# Nanobody interface review: a PadR-family target

The nanobody covered a mixed surface on a Parcubacteria group target, the transcription regulator PadR N-terminal domain-containing protein. One part was helical, with tyrosines, a proline and glycines lying near basic side chains. The other consisted of strands carrying an isoleucine among charged residues. All structures and binding effects described here were computed, and none was measured.

Target sequence: MNNDHTPLTPAVFHILLALSSEERHGYDIMKQVAKDSNNSVTMGPGTLYGSIKRMIDSGLITEVGTKLGENNKERIYYRLTAKGRKQLGAEINRYSAVVKMVKKSAPQFS

Starting nanobody: DVQLQESGGGLVQAGGSLRLSCAASGSILSFAIVGWWRQAPGKEREFVARIFLADTTSLADSVKGRFTISIDSAENTLALQMNRLKPEDTAVYYCFALDWDAYWGQGTQVTVSS

The two are predicted to dock like this:
């Protein structure tokens, strides 16, 4: 049972979504978030890593470790936890229910 | 490119203290994360302490209460104060900085004798 009925912020939602398909390092997360949100959510390194820290503290994502890149630069990779996947799914279901409701009661908005 | 250089390592008796310092070629405050990792012989590199500049400081459980991480913005250095050192703290300590790319120093040896 989740204990948090607070809707996800756009940053948290899009970070979870970006990590739903694969493990990613921070820059890759930033790029995927911008792409998935059609540039309505963009983040610099400070904002991104601040969000990542709070999400780690909340148990939504975890560090997988460092991997050596093609330029001999190490990157820190992240993945969803089981809790993170569950909370992402719940948020998606919440939006799906709202869209279904609008189609029935206010179809001019659909 | 960003260059990081550690100093302050050495040999110390158990229970003693050392202060590591890391100088950066660019502004320390321009990074999203700065911190320290360490690697003991035969082990993988492990997290010690870091500062998320947009949030708060984080320390590994094994060093909480003994180590303190700080930035001296006037000197543009990152520091690690290590107190009550144990032989288990023996390792090469690496300065670390992250924006979109990760940057590592060359490392400084800390040896804690029993």
């Amino acid at each position: 049972m989740n204990n948090d009925h607070t809707p996800l912020t756009p940053a948290v939602f899009h970070i979870l979504l970006a990590l739903s398909s694969e493990e990613r390092h921070g820059y890759d997360i930033m790029k995927q978030v911008a792409k998935d949100s059609n540039n309505s959510v963009t983040m610099g390194p400070g904002t991104l890593y601040g969000s990542i820290k709070r999400m780690i503290d909340s148990g939504l994502i975890t560090e997988v470790g460092t991997k050596l890149g093609e330029n001999n630069k190490e990157r820190i990779y992240y993945r969803l936890t089981a809790k993170g996947r569950k909370q992402l799914g719940a948020e998606i279901n919440r939006y799906s229910a709202v869209v279904k409701m609008v189609k029935k009661s206010a179809p001019q908005f659909s | 490119d960003v260059q990081l250089q550690e100093s302050g390592g050495g040999l110390v008796q158990a229970g003693g203290s050392l202060r590591l310092s890391c100088a950066a070629s660019g502004s320390i405050l321009s990074f999203a994360i700065v911190g320290w990792w360490r690697q003991a012989p035969g082990k993988e590199r492990e997290f010690v302490a870091r500062i998320f500049l947009a949030d708060t400081t984080s320390l590994a459980d094994s060093v909480k209460g003994r180590f303190t991480i700080s930035i001296d913005s006037a000197e543009n250095t990152l520091a690690l104060q290590m107190n009550r050192l144990k032989p288990e703290d023996t390792a090469v300590y690496y300065c670390f900085a992250l924006d979109w790319d990760a940057y590592w120093g060359q490392g400084t040896q800390v040896t804690v004798s029993s």

Residues are numbered sequentially along each chain, without an antibody numbering scheme. Each candidate was made from the template, meaning the best design at that point, and compared with it.

## The Tyr49 patch and the charges around it

Leu98Lys, in CDR3, was predicted to destabilize the complex. The leucine had rested against target Tyr49, and the candidate could not be placed reliably on the target. A charged amine was probably a poor substitute for a hydrocarbon branch beside that ring.

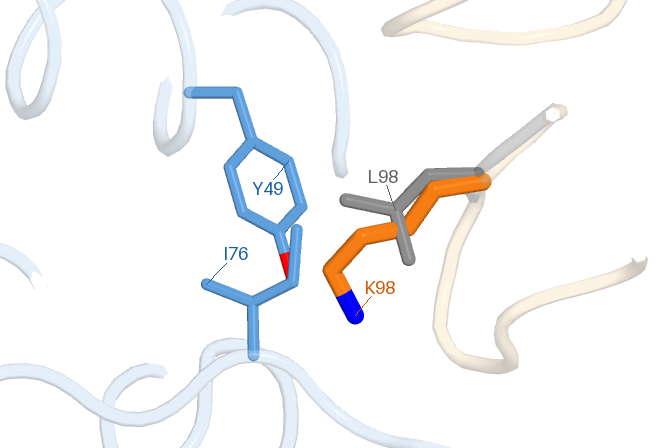
Leu98Lys is overlaid on the template's pose near target Tyr49 and Ile76, with the old side chain gray, the new one orange and target residues blue. Here and below, any dashes link polar atoms that lie close in one sampled model; a bond that most other predictions lack is treated as absent in the text.

Arg50Asn, in CDR2, gave a poorer predicted binder. The arginine had formed a salt bridge with target Glu63, and no dependable pose emerged without it. Asparagine is shorter and neutral, so the loss of reach or charge may have been responsible.

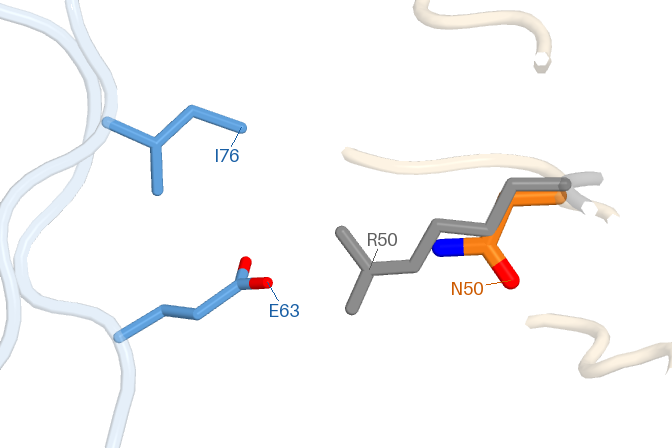
Arg50Asn is shown with target Glu63 and Ile76.

For the CDR2 pair Arg50Tyr/Asp55Glu, the predicted effect was negative. The original residues had made salt bridges with target Glu63 and Arg54, respectively, while the candidate's binding mode was uncertain. Glutamate preserved its position's charge and tyrosine did not, but their effects could not be separated.

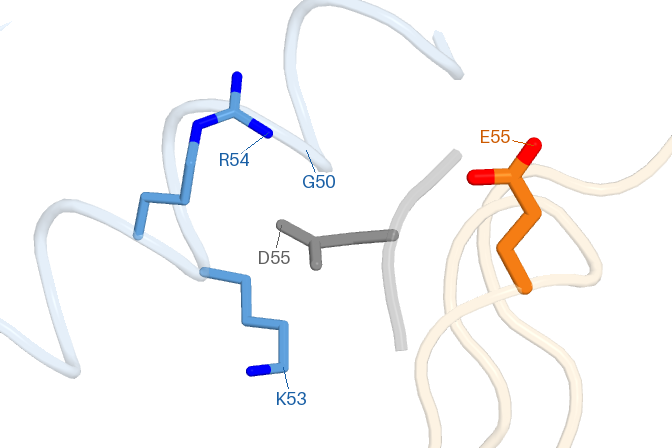
Asp55Glu is overlaid on the template's pose beside target Gly50, Lys53 and Arg54.

Arg50Val/Phe52Leu was expected to hurt binding. It removed both the partner of target Glu63 and a CDR2 ring that had lain against target Tyr49 and Lys53. No trustworthy pose was found, and either smaller side chain could have caused the decline.

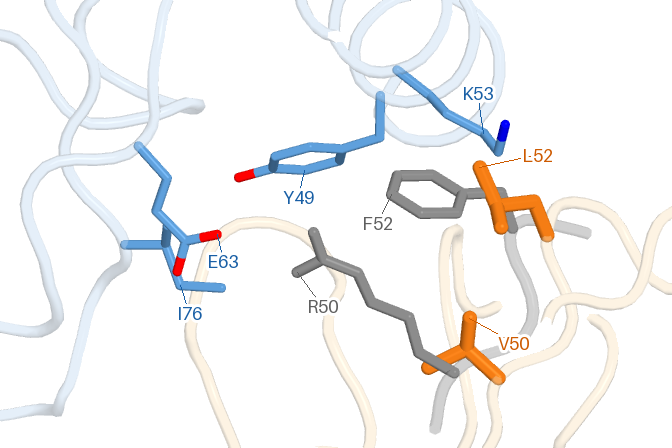
Arg50Val/Phe52Leu appears with target Tyr49, Lys53, Glu63 and Ile76.

Phe52Asp/Leu98Met was predicted to diminish binding. Both original residues had touched target Tyr49, and the new contacts could not be established. Trading an aromatic ring for a small acid plausibly cost nonpolar packing, although the more flexible methionine may also have contributed.

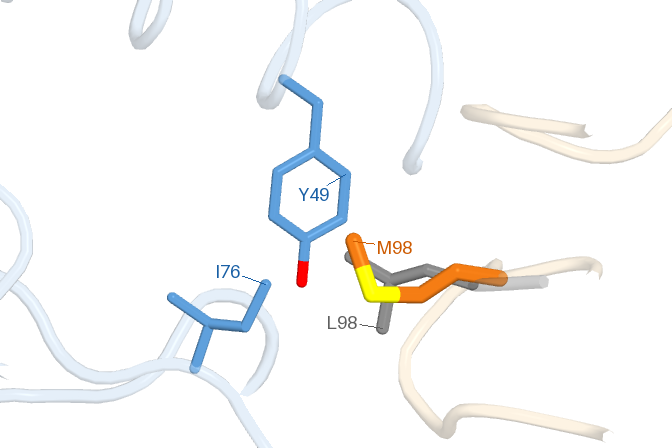
Leu98Met is shown beside target Tyr49 and Ile76.

## CDR1 and CDR2 along the Pro45 to Lys53 stretch

Ala32Trp, in CDR1, had a negative predicted effect. The alanine's methyl group had fitted against target Pro45 and Tyr49. A bulky indole may not have had room there, though the candidate's placement was too uncertain to show a clash. The starting nanobody remained the template.

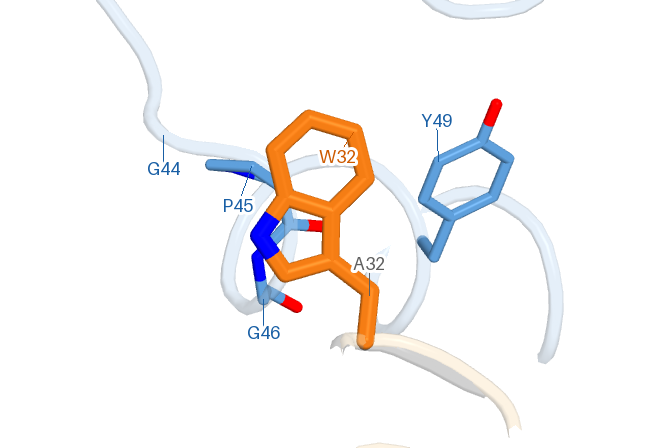
Ala32Trp is superimposed on the template's pose near target Gly44, Pro45, Gly46 and Tyr49.

Leu53Asn, in CDR2, was predicted to boost binding greatly and was carried forward. The leucine had made no consistent contact, whereas the asparagine settled against target Gly46 and hydrogen-bonded to its backbone. Glycine leaves the main chain accessible, which probably suited a short polar amide.

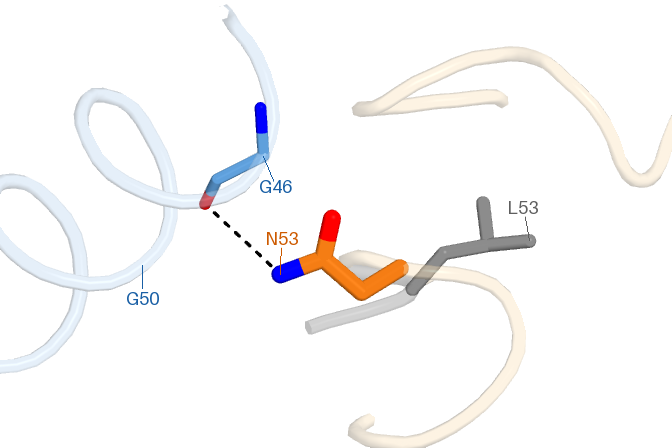
Leu53Asn is shown with target Gly46 and Gly50.

Ile33Phe, in CDR1, made a far poorer predicted binder than the new template. The isoleucine had leaned on target Tyr49, and the candidate had no convincing pose. A larger, flat ring may have been unable to use the space occupied by the branched chain.

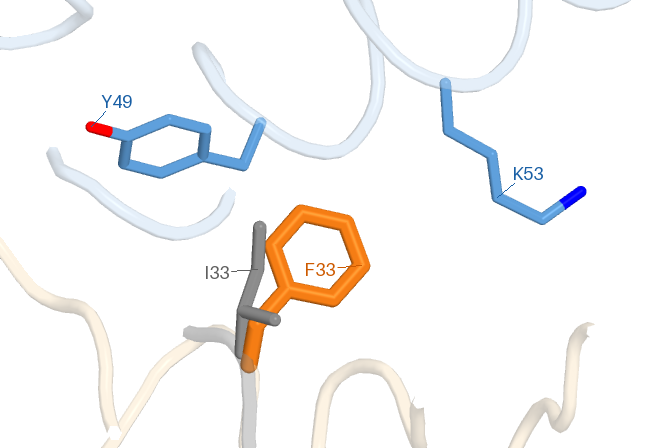
Ile33Phe appears beside target Tyr49 and Lys53.

Thr57Glu, in CDR2, left predicted binding about the same and was not kept. The threonine had only grazed target Lys53, and the glutamate found no lasting partner. This position apparently lay too far out for the added charge to matter.

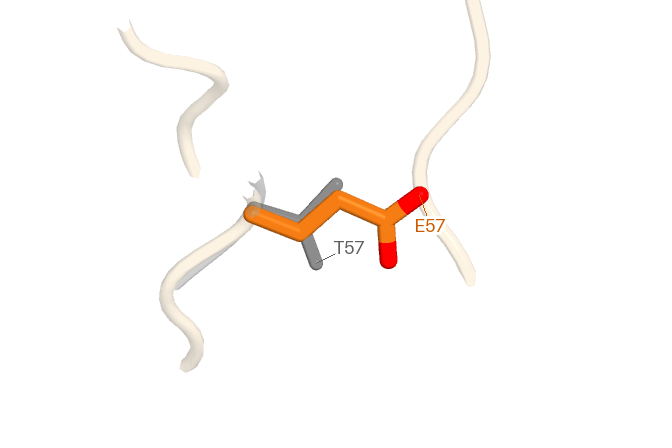
Thr57Glu is shown with no target residue near enough to draw.

Thr56Asp, one position earlier, was expected neither to help nor to hurt, so threonine stayed. Both side chains lay against target Lys53, and aspartate added a salt bridge to it. The cost of drawing water away from the charges may have offset their attraction.

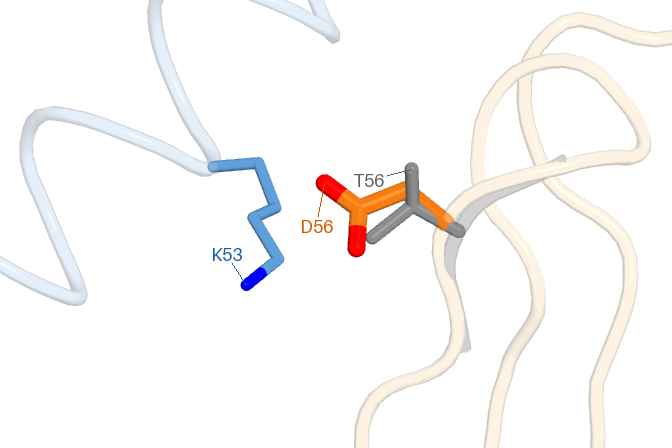
Thr56Asp is shown next to target Lys53.

## CDR3 between the helices and strands

Trp100Phe was predicted to destabilize the complex severely. The tryptophan had nestled among target Tyr27, Met30, Gly44, Pro45 and Leu48, with its backbone hydrogen-bonded to target Arg75. The candidate could not be positioned with confidence. Aromatic character alone seemed insufficient, suggesting that the site needed the indole's size and shape.

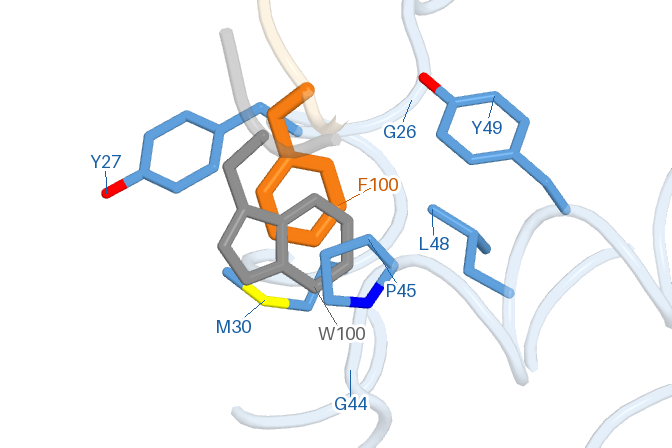
Trp100Phe appears among target Gly26, Tyr27, Met30, Gly44, Pro45, Leu48 and Tyr49.

Asp99Asn/Ala102Leu was predicted to stabilize the complex and became the template. Asparagine kept the aspartate's contact with target Pro45 while shedding its charge. The alanine had only brushed target Lys73, Glu74 and Arg75, but leucine packed against Glu74, Arg75 and Ile76.

Nearby, binder Arg45 and Asp101 gained salt bridges to target Glu74 and Lys73, respectively. Binder Trp104 exchanged its hydrogen bond to the Glu74 backbone for another to the same residue, while binder Trp37 and Phe96 lost contact with target Ile76. Fuller coverage of the strands was a plausible explanation, but neither substitution was tested alone.

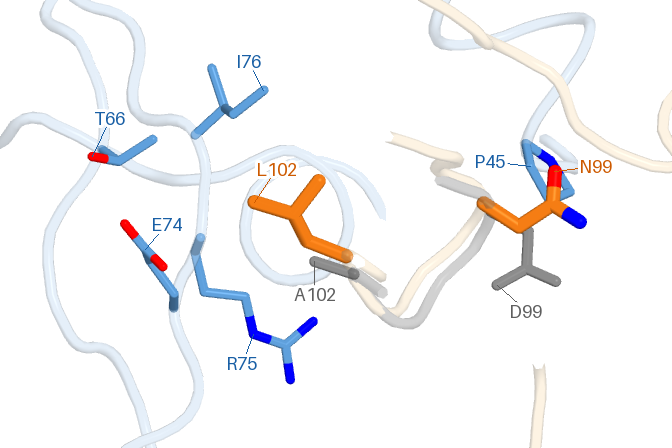
Asp99Asn/Ala102Leu is shown with target Pro45, Thr66, Glu74, Arg75 and Ile76.

## Packing around Tyr49 and Ile76

Leu98Thr was expected to hurt binding. Unlike leucine, the shorter, more polar threonine did not maintain contact with target Tyr49. Binder Asn99 and Trp100 picked up contacts with that tyrosine, but Trp100 and Leu102 lost theirs with target Arg75, and binder Thr56 parted from target Lys53. The rearrangement apparently did not make up for the missing leucine.

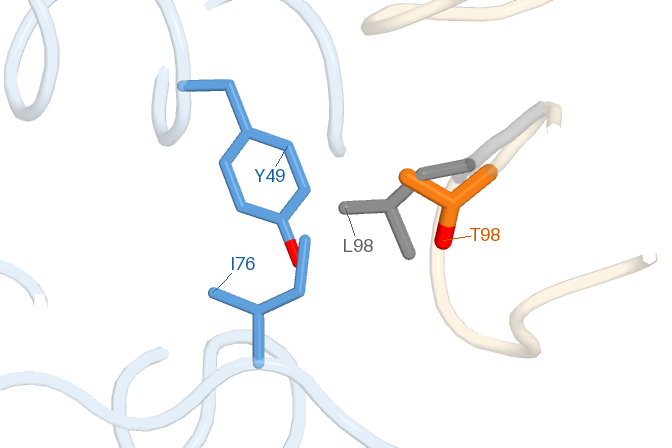
Leu98Thr appears beside target Tyr49 and Ile76.

For Ala32His, the predicted effect was strongly negative. Histidine still touched target Pro45 and Tyr49, but binder Thr56, Asn99 and Trp100 lost contact with target Lys53, Pro45 and Gly44, respectively. CDR3 gained other contacts with target Tyr49, Lys73 and Glu74. Together with the tryptophan result, this suggested that bulk at binder position 32 disturbed the surrounding fit.

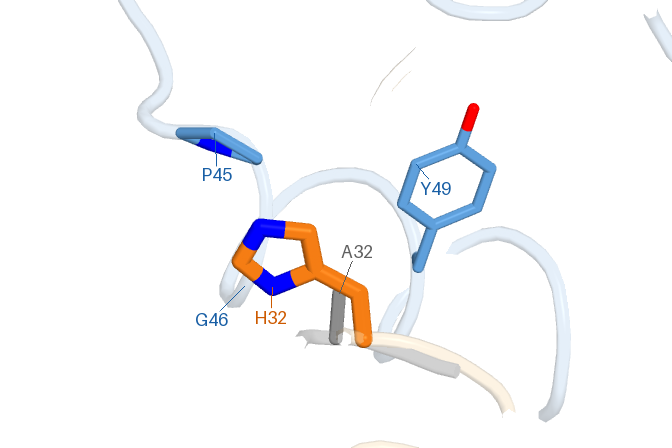
Ala32His is shown with target Pro45, Gly46 and Tyr49.

Phe52Thr/Trp100Arg was predicted to diminish binding sharply. It removed the ring lying on target Tyr49 and Lys53 along with the indole seated near target Tyr27, Met30 and Leu48, and no reliable pose remained. A small polar residue and a charged one probably could not replace that packing, though each one's share was unknown.

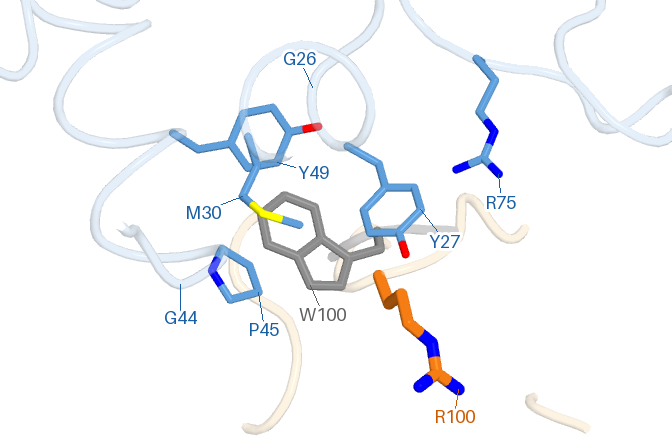
Trp100Arg is overlaid on the template's pose among target residues including Tyr27, Met30, Pro45 and Arg75.

Leu98Val yielded a poorer predicted binder. Valine retained the contact with target Tyr49, which binder Trp100 now also touched, but binder Leu102 and Trp104 lost their packing on target Arg75 and Glu74, respectively. Being nonpolar seemed insufficient here, and leucine's length and shape may have helped seat the neighboring residues.

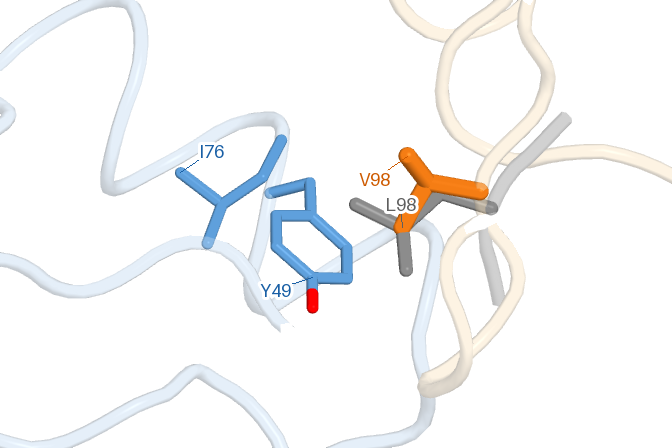
Leu98Val is shown near target Tyr49 and Ile76.

Phe52Trp had a positive predicted effect and entered the template. Tryptophan preserved the phenylalanine's contacts with target Tyr49 and Lys53 and also reached target Ile52. The larger ring system probably helped by covering more nonpolar surface on the helix.

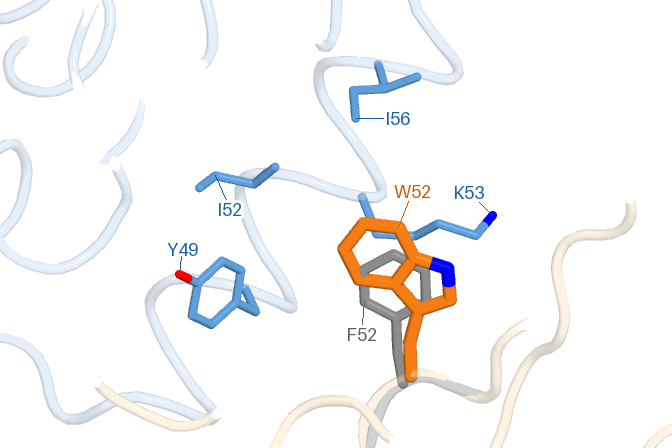
Phe52Trp appears with target Tyr49, Ile52, Lys53 and Ile56.

Leu98Glu was predicted to destabilize the complex greatly. Glutamate lay against target Tyr49 as leucine had, and even hydrogen-bonded to it. However, binder Asp101 lost its salt bridge to target Lys73, and binder Trp104 lost its hydrogen bond to target Glu74. Placing a charge in a packed site likely cost more than the new bond returned.

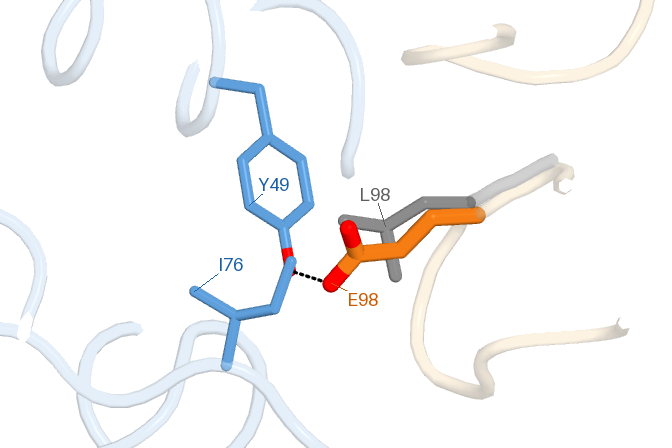
Leu98Glu is shown beside target Tyr49 and Ile76.

Leu102Phe was expected to diminish binding, so leucine stayed. Both side chains touched target Glu74, Arg75 and Ile76, and the contacts therefore did not explain the difference. The rigid ring may simply have fitted the strand less closely.

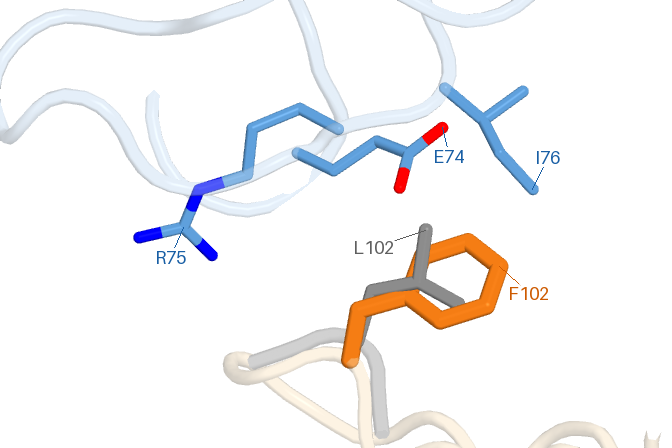
Leu102Phe appears with target Glu74, Arg75 and Ile76.

## The interface as a whole

The best design carried Phe52Trp/Leu53Asn/Asp99Asn/Ala102Leu and was a far better predicted binder than the starting nanobody. Its interface was modelled with confidence.

Final nanobody: DVQLQESGGGLVQAGGSLRLSCAASGSILSFAIVGWWRQAPGKEREFVARIWNADTTSLADSVKGRFTISIDSAENTLALQMNRLKPEDTAVYYCFALNWDLYWGQGTQVTVSS

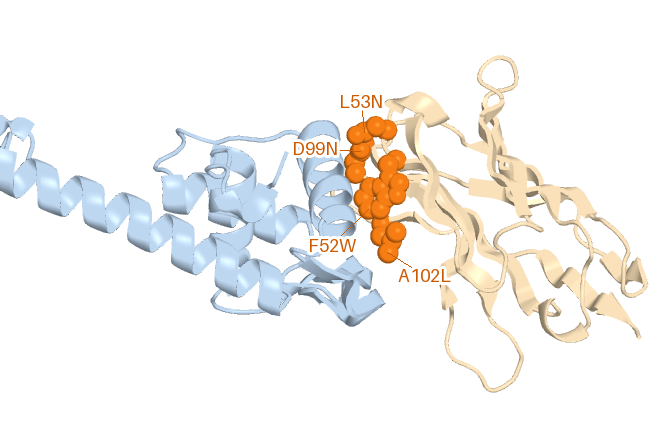
The final complex is shown with the target pale blue, the binder pale orange and the side chains that differ from the start as orange spheres.

On the helical surface, the predictions favored closely fitted nonpolar side chains around target Tyr49: on the binder, a small Ala32, aliphatic Ile33 and Leu98, and a broad Trp52. They also favored binder Trp100 in the site lined by target Tyr27, Met30, Pro45 and Leu48, and a short amide at binder position 53 to meet the backbone of target Gly46.

Along the strands, the preferred design paired binder Arg50 with target Glu63 and laid binder Leu102, introduced together with Asn99, across target Glu74 to Ile76. Binder Arg45, Asp101 and Trp104 supplied further polar contacts there, although they were never varied.

The predictions argued against enlarging binder positions 32 and 33, shortening or charging Leu98, replacing Arg50 or Trp100, and putting phenylalanine in place of Leu102. Acids at binder positions 56 and 57 brought no predicted benefit. A new polar bond was favored where it engaged a previously idle position with accessible backbone, but not where it put a charge into the packing around target Tyr49.